# Editing an antibody Fv against a HigA antidote protein

The target is a HigA family addiction module antidote protein from Gammaproteobacteria.

Target sequence (residues cited without a prefix): MNRMHNPPHPGELIKETMETLNLSARALAKALDVAPSTVQRLISGKSDISPEMAIRLSIVIGSSEQVWMGMQDAYDLWQARQSIDVSKLRKLDFA

Starting Fv (H: for heavy, L: for light, each numbered sequentially): VH: QITLKESGPTLVKPTQTLTLTCTFSGFSLDAFLTHVSWIRQPPGKALEWLALILLTGKVENNPSLKSRLTVTKDTSKNQVVLTMTNMDPVDTATYYCARESGQGGIDYWGQGTLVTVSS VL: DIQMTQSPSSLSTSVGDRVTITCRASQGISKELAWYQQKPGKAPKLLIYEASKLQSGVASRFSGSGSGTDFTFTISSLQPEDVATYFCQQENPDPLTFGQGTKLEIK

Predicted structure:
Amino acid sequence: MNRMHNPPHPGELIKETMETLNLSARALAKALDVAPSTVQRLISGKSDISPEMAIRLSIVIGSSEQVWMGMQDAYDLWQARQSIDVSKLRKLDFA
Amino acid sequence: QITLKESGPTLVKPTQTLTLTCTFSGFSLDAFLTHVSWIRQPPGKALEWLALILLTGKVENNPSLKSRLTVTKDTSKNQVVLTMTNMDPVDTATYYCARESGQGGIDYWGQGTLVTVSS
Amino acid sequence: DIQMTQSPSSLSTSVGDRVTITCRASQGISKELAWYQQKPGKAPKLLIYEASKLQSGVASRFSGSGSGTDFTFTISSLQPEDVATYFCQQENPDPLTFGQGTKLEIK
Repeated sequence: MNRMHNPPHPGELIKETMETLNLSARALAKALDVAPSTVQRLISGKSDISPEMAIRLSIVIGSSEQVWMGMQDAYDLWQARQSIDVSKLRKLDFA
Repeated sequence: QITLKESGPTLVKPTQTLTLTCTFSGFSLDAFLTHVSWIRQPPGKALEWLALILLTGKVENNPSLKSRLTVTKDTSKNQVVLTMTNMDPVDTATYYCARESGQGGIDYWGQGTLVTVSS
Repeated sequence: DIQMTQSPSSLSTSVGDRVTITCRASQGISKELAWYQQKPGKAPKLLIYEASKLQSGVASRFSGSGSGTDFTFTISSLQPEDVATYFCQQENPDPLTFGQGTKLEIK
């Protein structure tokens, strides 16, 4: 089963968490020990969750590094599938 | 009830070191998303942000004043201490300690203390 | 450092009038902007955070709007107790910087 159809950018979950906690980007950035612009780019979907950021988010917000990375992977795979032409790809013959 | 109060000398001579203590209640520096900042206001002029201290003890300073500022905390006493070296008459201002809100903005301010720097 | 420029520097108007103060940032700050009220001899009081969100306990006649570089603060119907100086302040990046203020008086 495909894990997700048109998954949102993981920054949307961060943004939703900030809204639920009534938390500013400045305050979250201080908690994550990053620049406020880093948080702004992430929640707007202009940057990806790196492994380093996934570690920071797992400690500060919660969940796990694997969940944060998994959401990024799901988003990236969906985006790539929308732009890649697979019609010329064929499975190798393993005889 | 959240309160902050600045204490220290009100008159300092040029070249001396200013030490101000912020005593607060109703919140903890151990609390997630809570930061105490120092801000000053010269008479009739705009506010100037000086520094903040994070939960970890890390201090973030206004770069223009970084070499002159030291900020420390004593969590057991609910105190934050500002030290500013080499005071000059242009440093005459009302000094505030304040709480930076996790929501945004600086939501609680001390009453302020006027520090005059003159011979 | 981000320069915050307020307009006007002073304003004299009548009770009941609508008051508009503007603030411009020298570069984009998204919605990371706060508005404060300061009366003589007093500490600033936070009115608006995140450009448009009303601080708890603040009267609903105060409002804010804008994003990016251009922000507006509005008092829908001026009251006598609103005589004060008003400041904007950007929250991203450090150092935090403030506008020079707008002194509001009643005619």

All structures and outcomes here are computed predictions, untested at the bench.

## H:E60→Q/H:G102→H/L:N92→I

With H:E60→Q/H:G102→H/L:N92→I, predicted binding goes far down from the starting Fv, our initial baseline. In that baseline, H:E60 in CDR-H2 forms a salt bridge with target K30, H:G102 in CDR-H3 hydrogen-bonds backbone to backbone with S24, and L:N92 in CDR-L3 rests against P36. The mutant cannot be placed reliably, so its contacts are unknown. Removing the charge opposite K30 is a plausible cost, though the edits cannot be separated.

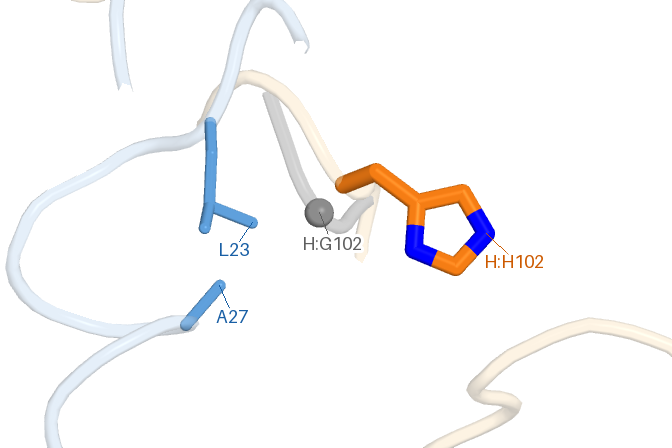
H:G102→H overlaid on the baseline pose near target L23 and A27, with the old residue gray, the new one orange and the target blue. Here and below, any dashes link polar atoms that lie close in one sampled model; the discussion ignores those that don't recur across predictions.

## H:L33→T/L:D94→Q

H:L33→T/L:D94→Q appears to impair predicted binding severely. H:L33 in CDR-H1 normally lies against L23 and A27, while L:D94 in CDR-L3 pairs with both R26 and K30. No dependable bound structure emerges, but threonine offers less hydrophobic surface than leucine, and neutral glutamine cannot replace those salt bridges.

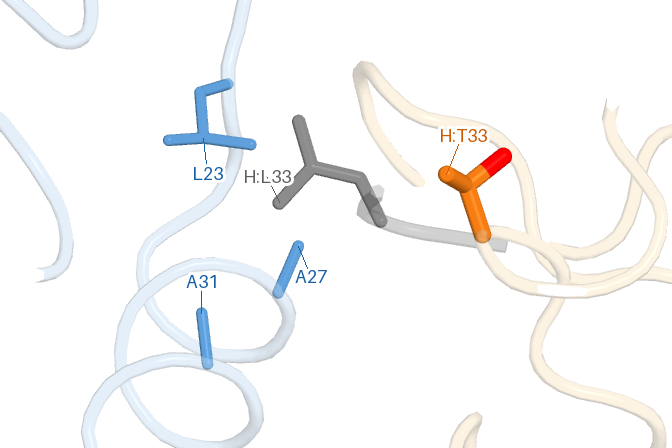
H:L33→T overlaid on the baseline pose, beside target L23, A27 and A31.

## H:L54→V/H:G104→V/L:S30→A

What H:L54→V/H:G104→V/L:S30→A does to modelled binding is weaken it. H:L54 in CDR-H2 leans on K30, whereas H:G104 in CDR-H3 only grazes S24 and L:S30 in CDR-L1 only grazes Q40. The mutant's placement is uncertain. Valine might fall short of K30 at H:54, or crowd the loop at H:104.

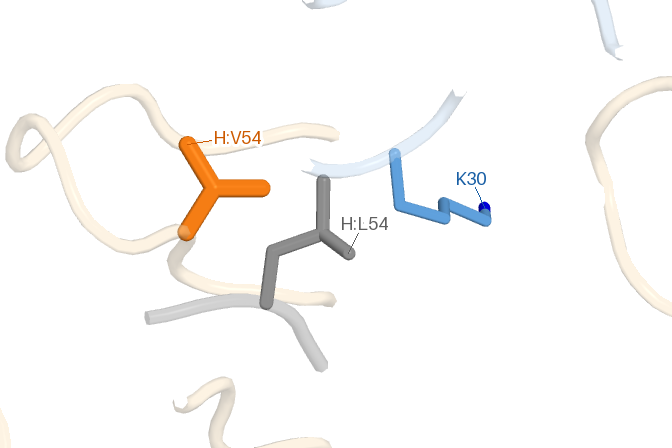
H:L54→V with target K30.

## H:E60→F/L:S30→Q/L:N92→D

Versus the baseline, H:E60→F/L:S30→Q/L:N92→D is predicted to bind worse. The original residues sit by K30, Q40 and P36 respectively, and their replacements cannot be located with confidence. Phenylalanine cannot keep the salt bridge to K30, which again suggests that the acid matters, although the light-chain edits may contribute.

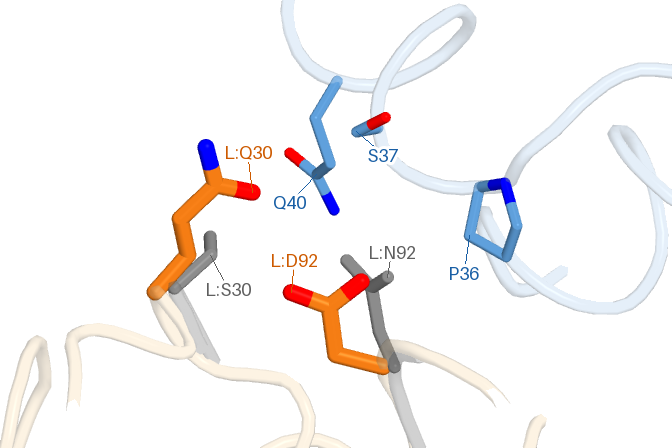
L:N92→D and L:S30→Q overlaid on the baseline pose, near target P36, S37 and Q40.

## H:G102→I/H:Q103→R/L:N92→V

From what the model says, H:G102→I/H:Q103→R/L:N92→V likely has little effect on binding. H:I102 keeps the backbone hydrogen bonding to S24, so glycine is not required there. H:R103 stays against N22 but loses glutamine's hydrogen bond, and L:V92 touches Q40 as well as P36. Meanwhile H:L33 shifts from L23 to A31. Small gains and losses may cancel, and the baseline stays.

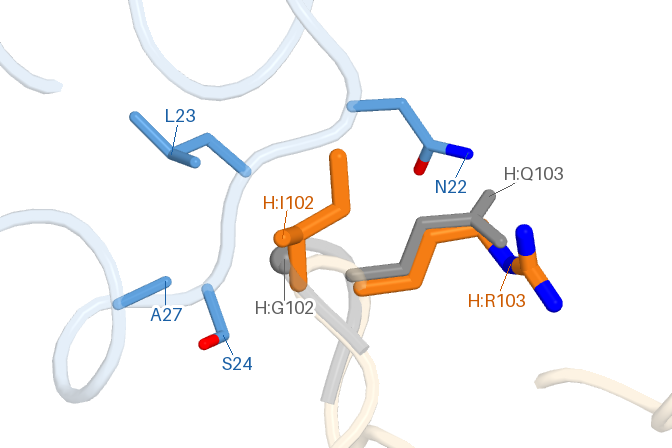
H:G102→I and H:Q103→R with target N22, L23, S24 and A27.

## H:L33→W/H:H35→Y/L:D94→L

With H:L33→W/H:H35→Y/L:D94→L in place, the binder is predicted to underperform the baseline badly. Larger rings replace H:L33, against L23 and A27, and its CDR-H1 neighbour H:H35, at the edge of K30. Leucine also removes the charge facing R26 and K30. Without a trustworthy complex, crowding and lost salt bridges both remain possible explanations.

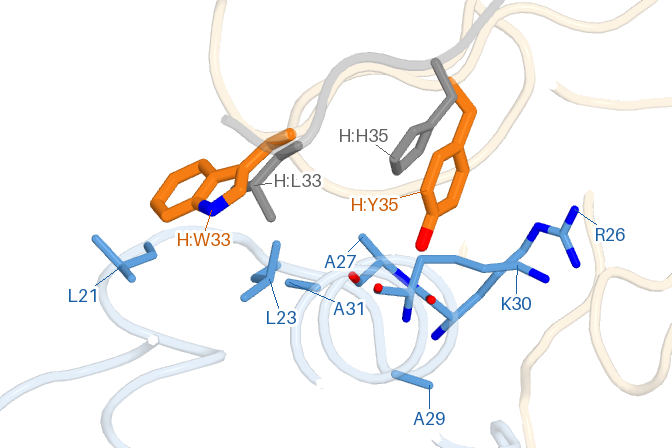
H:H35→Y and H:L33→W overlaid on the baseline pose, among target residues including L23, A27, K30 and A31.

## L:N92→Y/L:P93→D

What happens with L:N92→Y/L:P93→D is that predicted binding goes up. Where asparagine met P36, L:Y92 now lies against Q40. L:P93 had no lasting contact, and L:D93 just brushes P36 and S37. Tyrosine may offer a broad face to the glutamine side chain, while replacing proline may let CDR-L3 settle differently. Neither edit can take sole credit, and both enter the baseline.

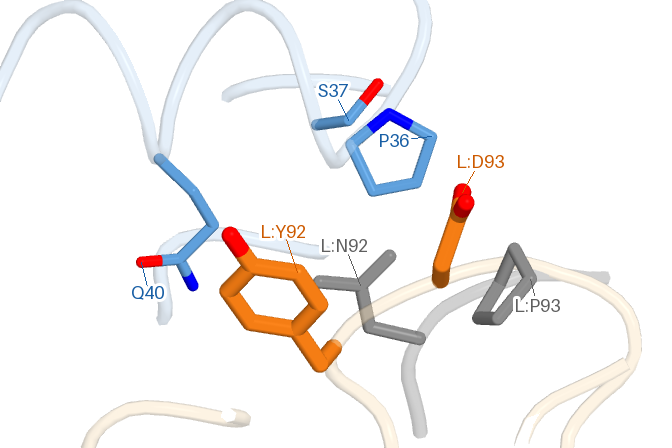
L:N92→Y/L:P93→D with target P36, S37 and Q40.

## H:L54→E/L:E32→Y

H:L54→E/L:E32→Y appears to impair computed binding greatly. In the baseline, H:L54 contacts K30, and L:E32 in CDR-L1 sits against Q40 and hydrogen-bonds to it. The mutant has no convincing bound arrangement. Another acid near K30 sounds attractive, but lysine also has a hydrocarbon stem that may prefer leucine. Tyrosine could equally disrupt the fit at Q40.

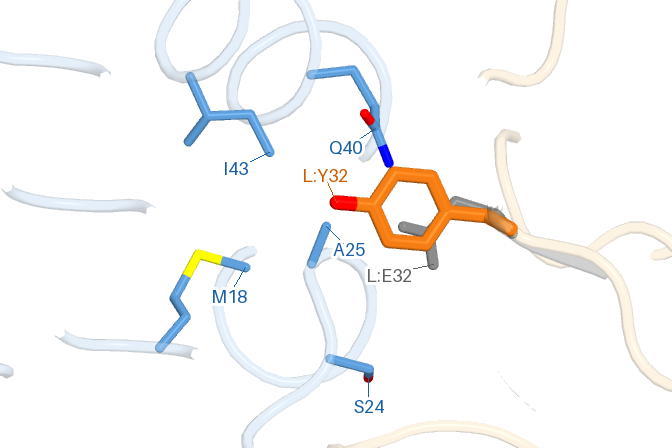
L:E32→Y overlaid on the baseline pose, with target M18, S24, A25, Q40 and I43.

## L:D93→L

The predicted effect of L:D93→L is to weaken binding. Leucine makes firmer contact with S37 than aspartate did, while over in the heavy chain H:L33 loses A27. The contacts do not clearly explain the result, though a small polar residue may suit this edge of the interface better.

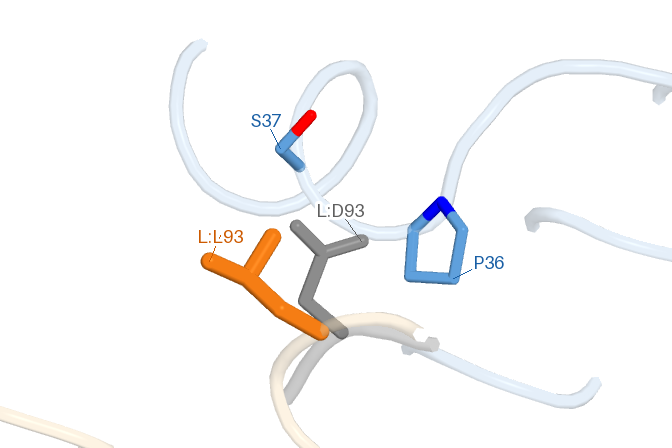
L:D93→L beside target P36 and S37.

## L:D94→Y

Versus the baseline, L:D94→Y is expected to bind far worse. Aspartate bridges R26 and K30, which lie about a turn apart on a target helix, and with tyrosine the Fv finds no reliable placement. This time the edit at L:94 stands alone. Glutamine, leucine and tyrosine all remove the charge and all occur in mutants with large predicted losses, so the acid is probably central.

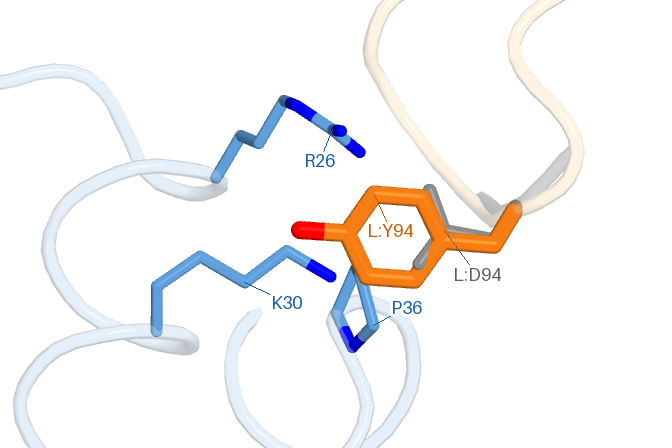
L:D94→Y overlaid on the baseline pose, with target R26, K30 and P36.

## H:L55→W

According to the model, H:L55→W likely enhances binding. Leucine at this CDR-H2 position has no persistent contact, whereas tryptophan reaches K30 and A31. Its large ring plausibly covers the lysine stem and the exposed helix surface around the small alanine. The gain comes even though H:L33 loses touch with L23 and A27. H:W55 joins the baseline.

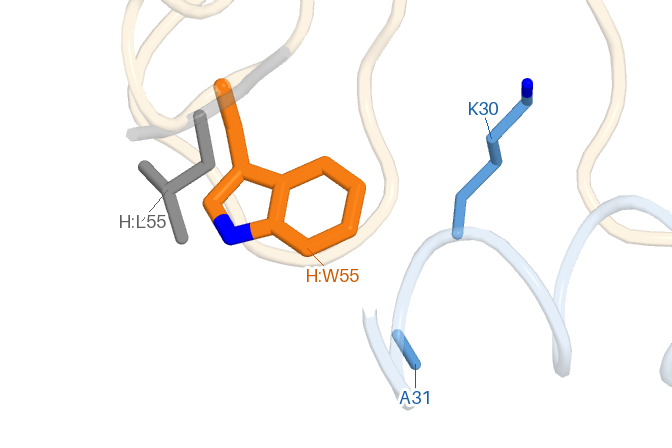
H:L55→W with target K30 and A31.

## H:Q103→R

With H:Q103→R in place, the binder appears to match the baseline in predicted binding. Both side chains lie along N22 in the target's loop, suggesting that either long polar residue can serve and that the added charge buys nothing. Glutamine stays.

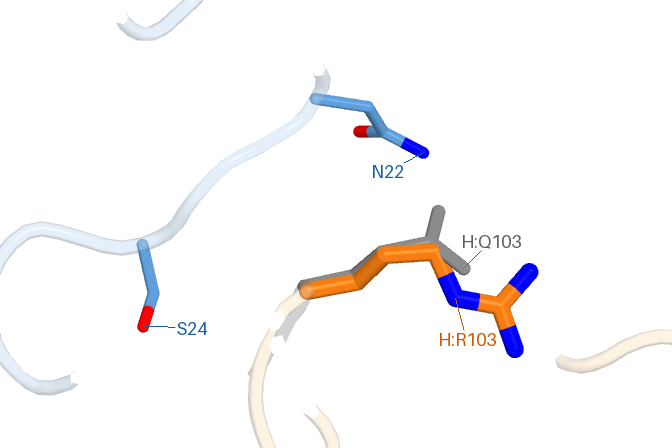
H:Q103→R near target N22 and S24.

## H:G102→I

With H:G102→I, computed binding stays about where it is. Isoleucine preserves the backbone hydrogen bonding to S24 and adds contact with L23. There is evidently room for a branched side chain, but that contact alone brings no clear benefit, and the edit is not kept.

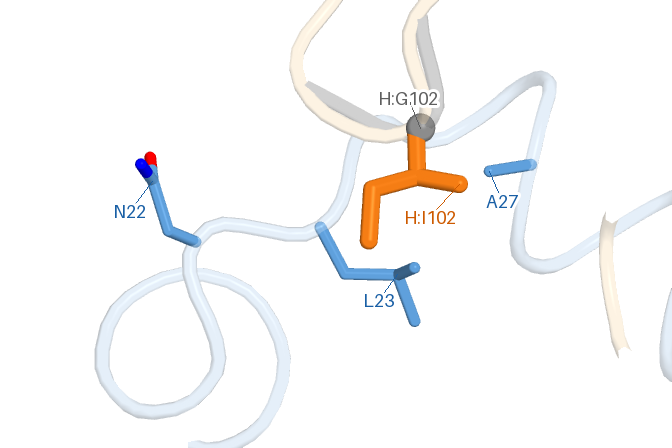
H:G102→I with target N22, L23 and A27.

## H:H35→L/H:K58→S/H:G102→V

H:H35→L/H:K58→S/H:G102→V appears to improve modelled binding. H:L35 settles against K30, which histidine only skimmed. H:V102 meets both L23 and A27 while holding the backbone link to S24. In CDR-H2, H:S58 gives up lysine's salt bridge with target D33 and makes no stable contact in return.

A better hydrophobic fit along the helix is a reasonable explanation, though no edit is isolated. The D33 bridge at least seems dispensable in this combination. All three edits are carried forward.

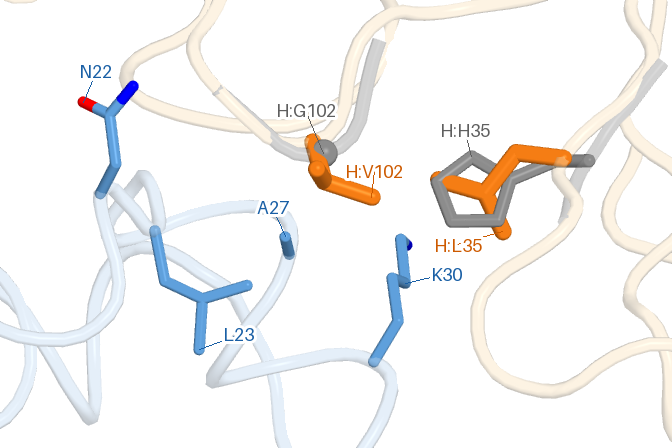
H:G102→V and H:H35→L with target N22, L23, A27 and K30.

## H:L33→K

What H:L33→K does to predicted binding is weaken it. In the current baseline, leucine rests on A31. Lysine contacts L23 instead, and H:E60 gains close contact with K30 without making up the loss. Putting a charge beside this nonpolar patch is probably unfavorable.

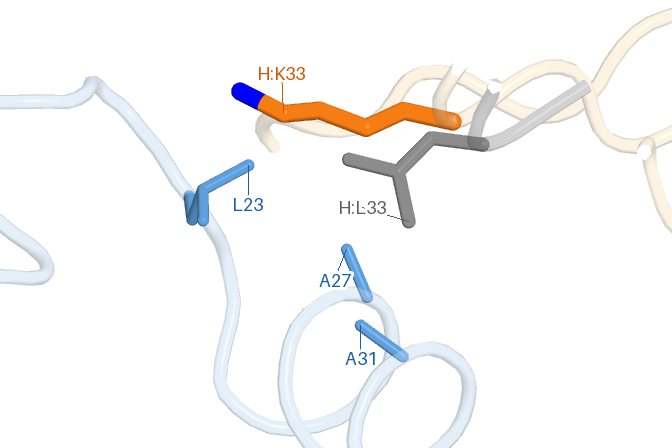
H:L33→K with target L23, A27 and A31.

## H:L33→M/H:E100→V/L:D93→K

Against the baseline, H:L33→M/H:E100→V/L:D93→K is computed to bind much worse. The edits replace the leucine on A31, remove the CDR-H3 acid that forms a salt bridge with R26, and reverse the charge near P36 and S37. The complex is too uncertain to read new contacts from. Losing a partner for R26 is a likely cost, but the other edits could share the blame.

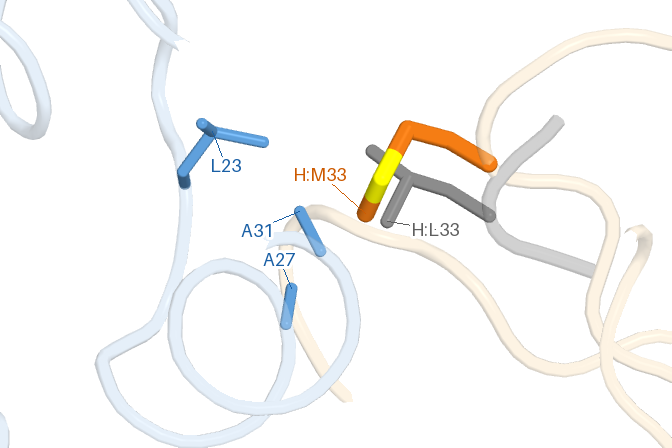
H:L33→M with target L23, A27 and A31.

## H:L33→I/H:L54→W/L:E91→Y

From what the model says, H:L33→I/H:L54→W/L:E91→Y likely diminishes binding. H:I33 trades A31 for L23, as lysine did. H:W54 still meets K30, but the salt bridge from H:E60 to K30 disappears, perhaps displaced by the larger ring. In CDR-L3, L:E91 lay against R26, whereas tyrosine only skims R26 and S24. Any of these changes could hurt, and none is kept.

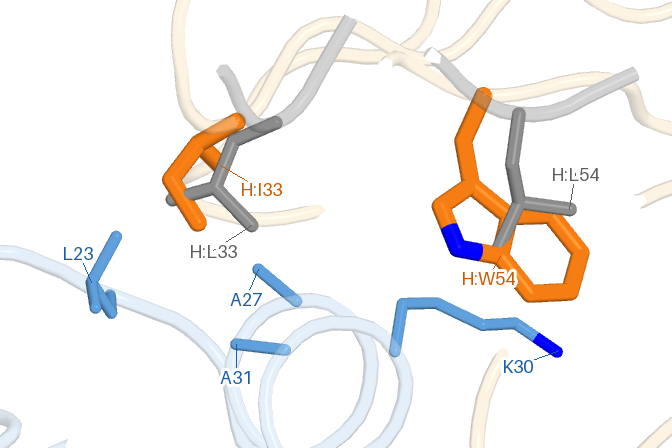
H:L33→I and H:L54→W with target L23, A27, K30 and A31.

## The resulting Fv and what the target favors

The best design overall carries H:H35→L/H:L55→W/H:K58→S/H:G102→V/L:N92→Y/L:P93→D. It is predicted to bind far better than the starting Fv, with a confidently modelled interface.

Final sequence: VH: QITLKESGPTLVKPTQTLTLTCTFSGFSLDAFLTLVSWIRQPPGKALEWLALILWTGSVENNPSLKSRLTVTKDTSKNQVVLTMTNMDPVDTATYYCARESVQGGIDYWGQGTLVTVSS VL: DIQMTQSPSSLSTSVGDRVTITCRASQGISKELAWYQQKPGKAPKLLIYEASKLQSGVASRFSGSGSGTDFTFTISSLQPEDVATYFCQQEYDDPLTFGQGTKLEIK

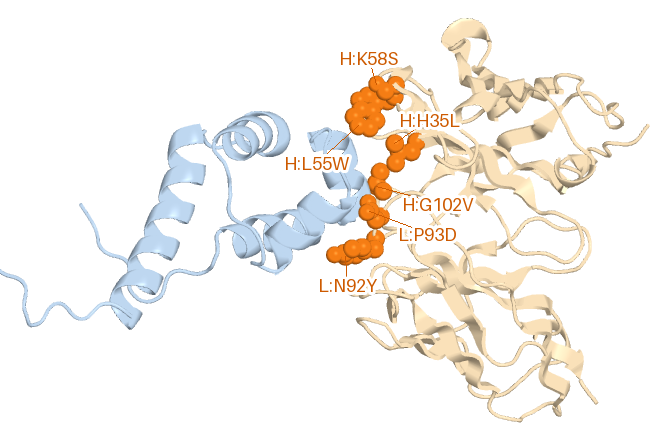
The whole final complex, with the target pale blue, the binder pale orange and the side chains that differ from the start as orange spheres.

The predictions favor a binder organized around target R26 and K30. Acids meet their charged tips: L:D94 pairs with both, H:E100 with R26 and H:E60 with K30. The evidence is strongest for L:D94, since the others change only alongside further edits. Hydrophobic side chains complete the fit, with H:L35, H:L52, H:L54 and H:W55 around K30, and H:W55 and H:L33 over A31. R26 is flanked by L:L96 and the acidic L:E91.

Toward the edges, the favored design keeps the backbone of H:102 bonded to S24, with valine there reaching L23 and A27. A long polar residue at H:103 lies along N22, L:E32 and L:Y92 hold Q40, and aspartate is preferred to leucine at L:93.

The predictions argue against neutralizing the acids facing R26 and K30 or putting lysine at H:33, and more tentatively against replacing H:L54. They favor added bulk where it reaches target surface and leaves the central salt bridges intact, as at H:55.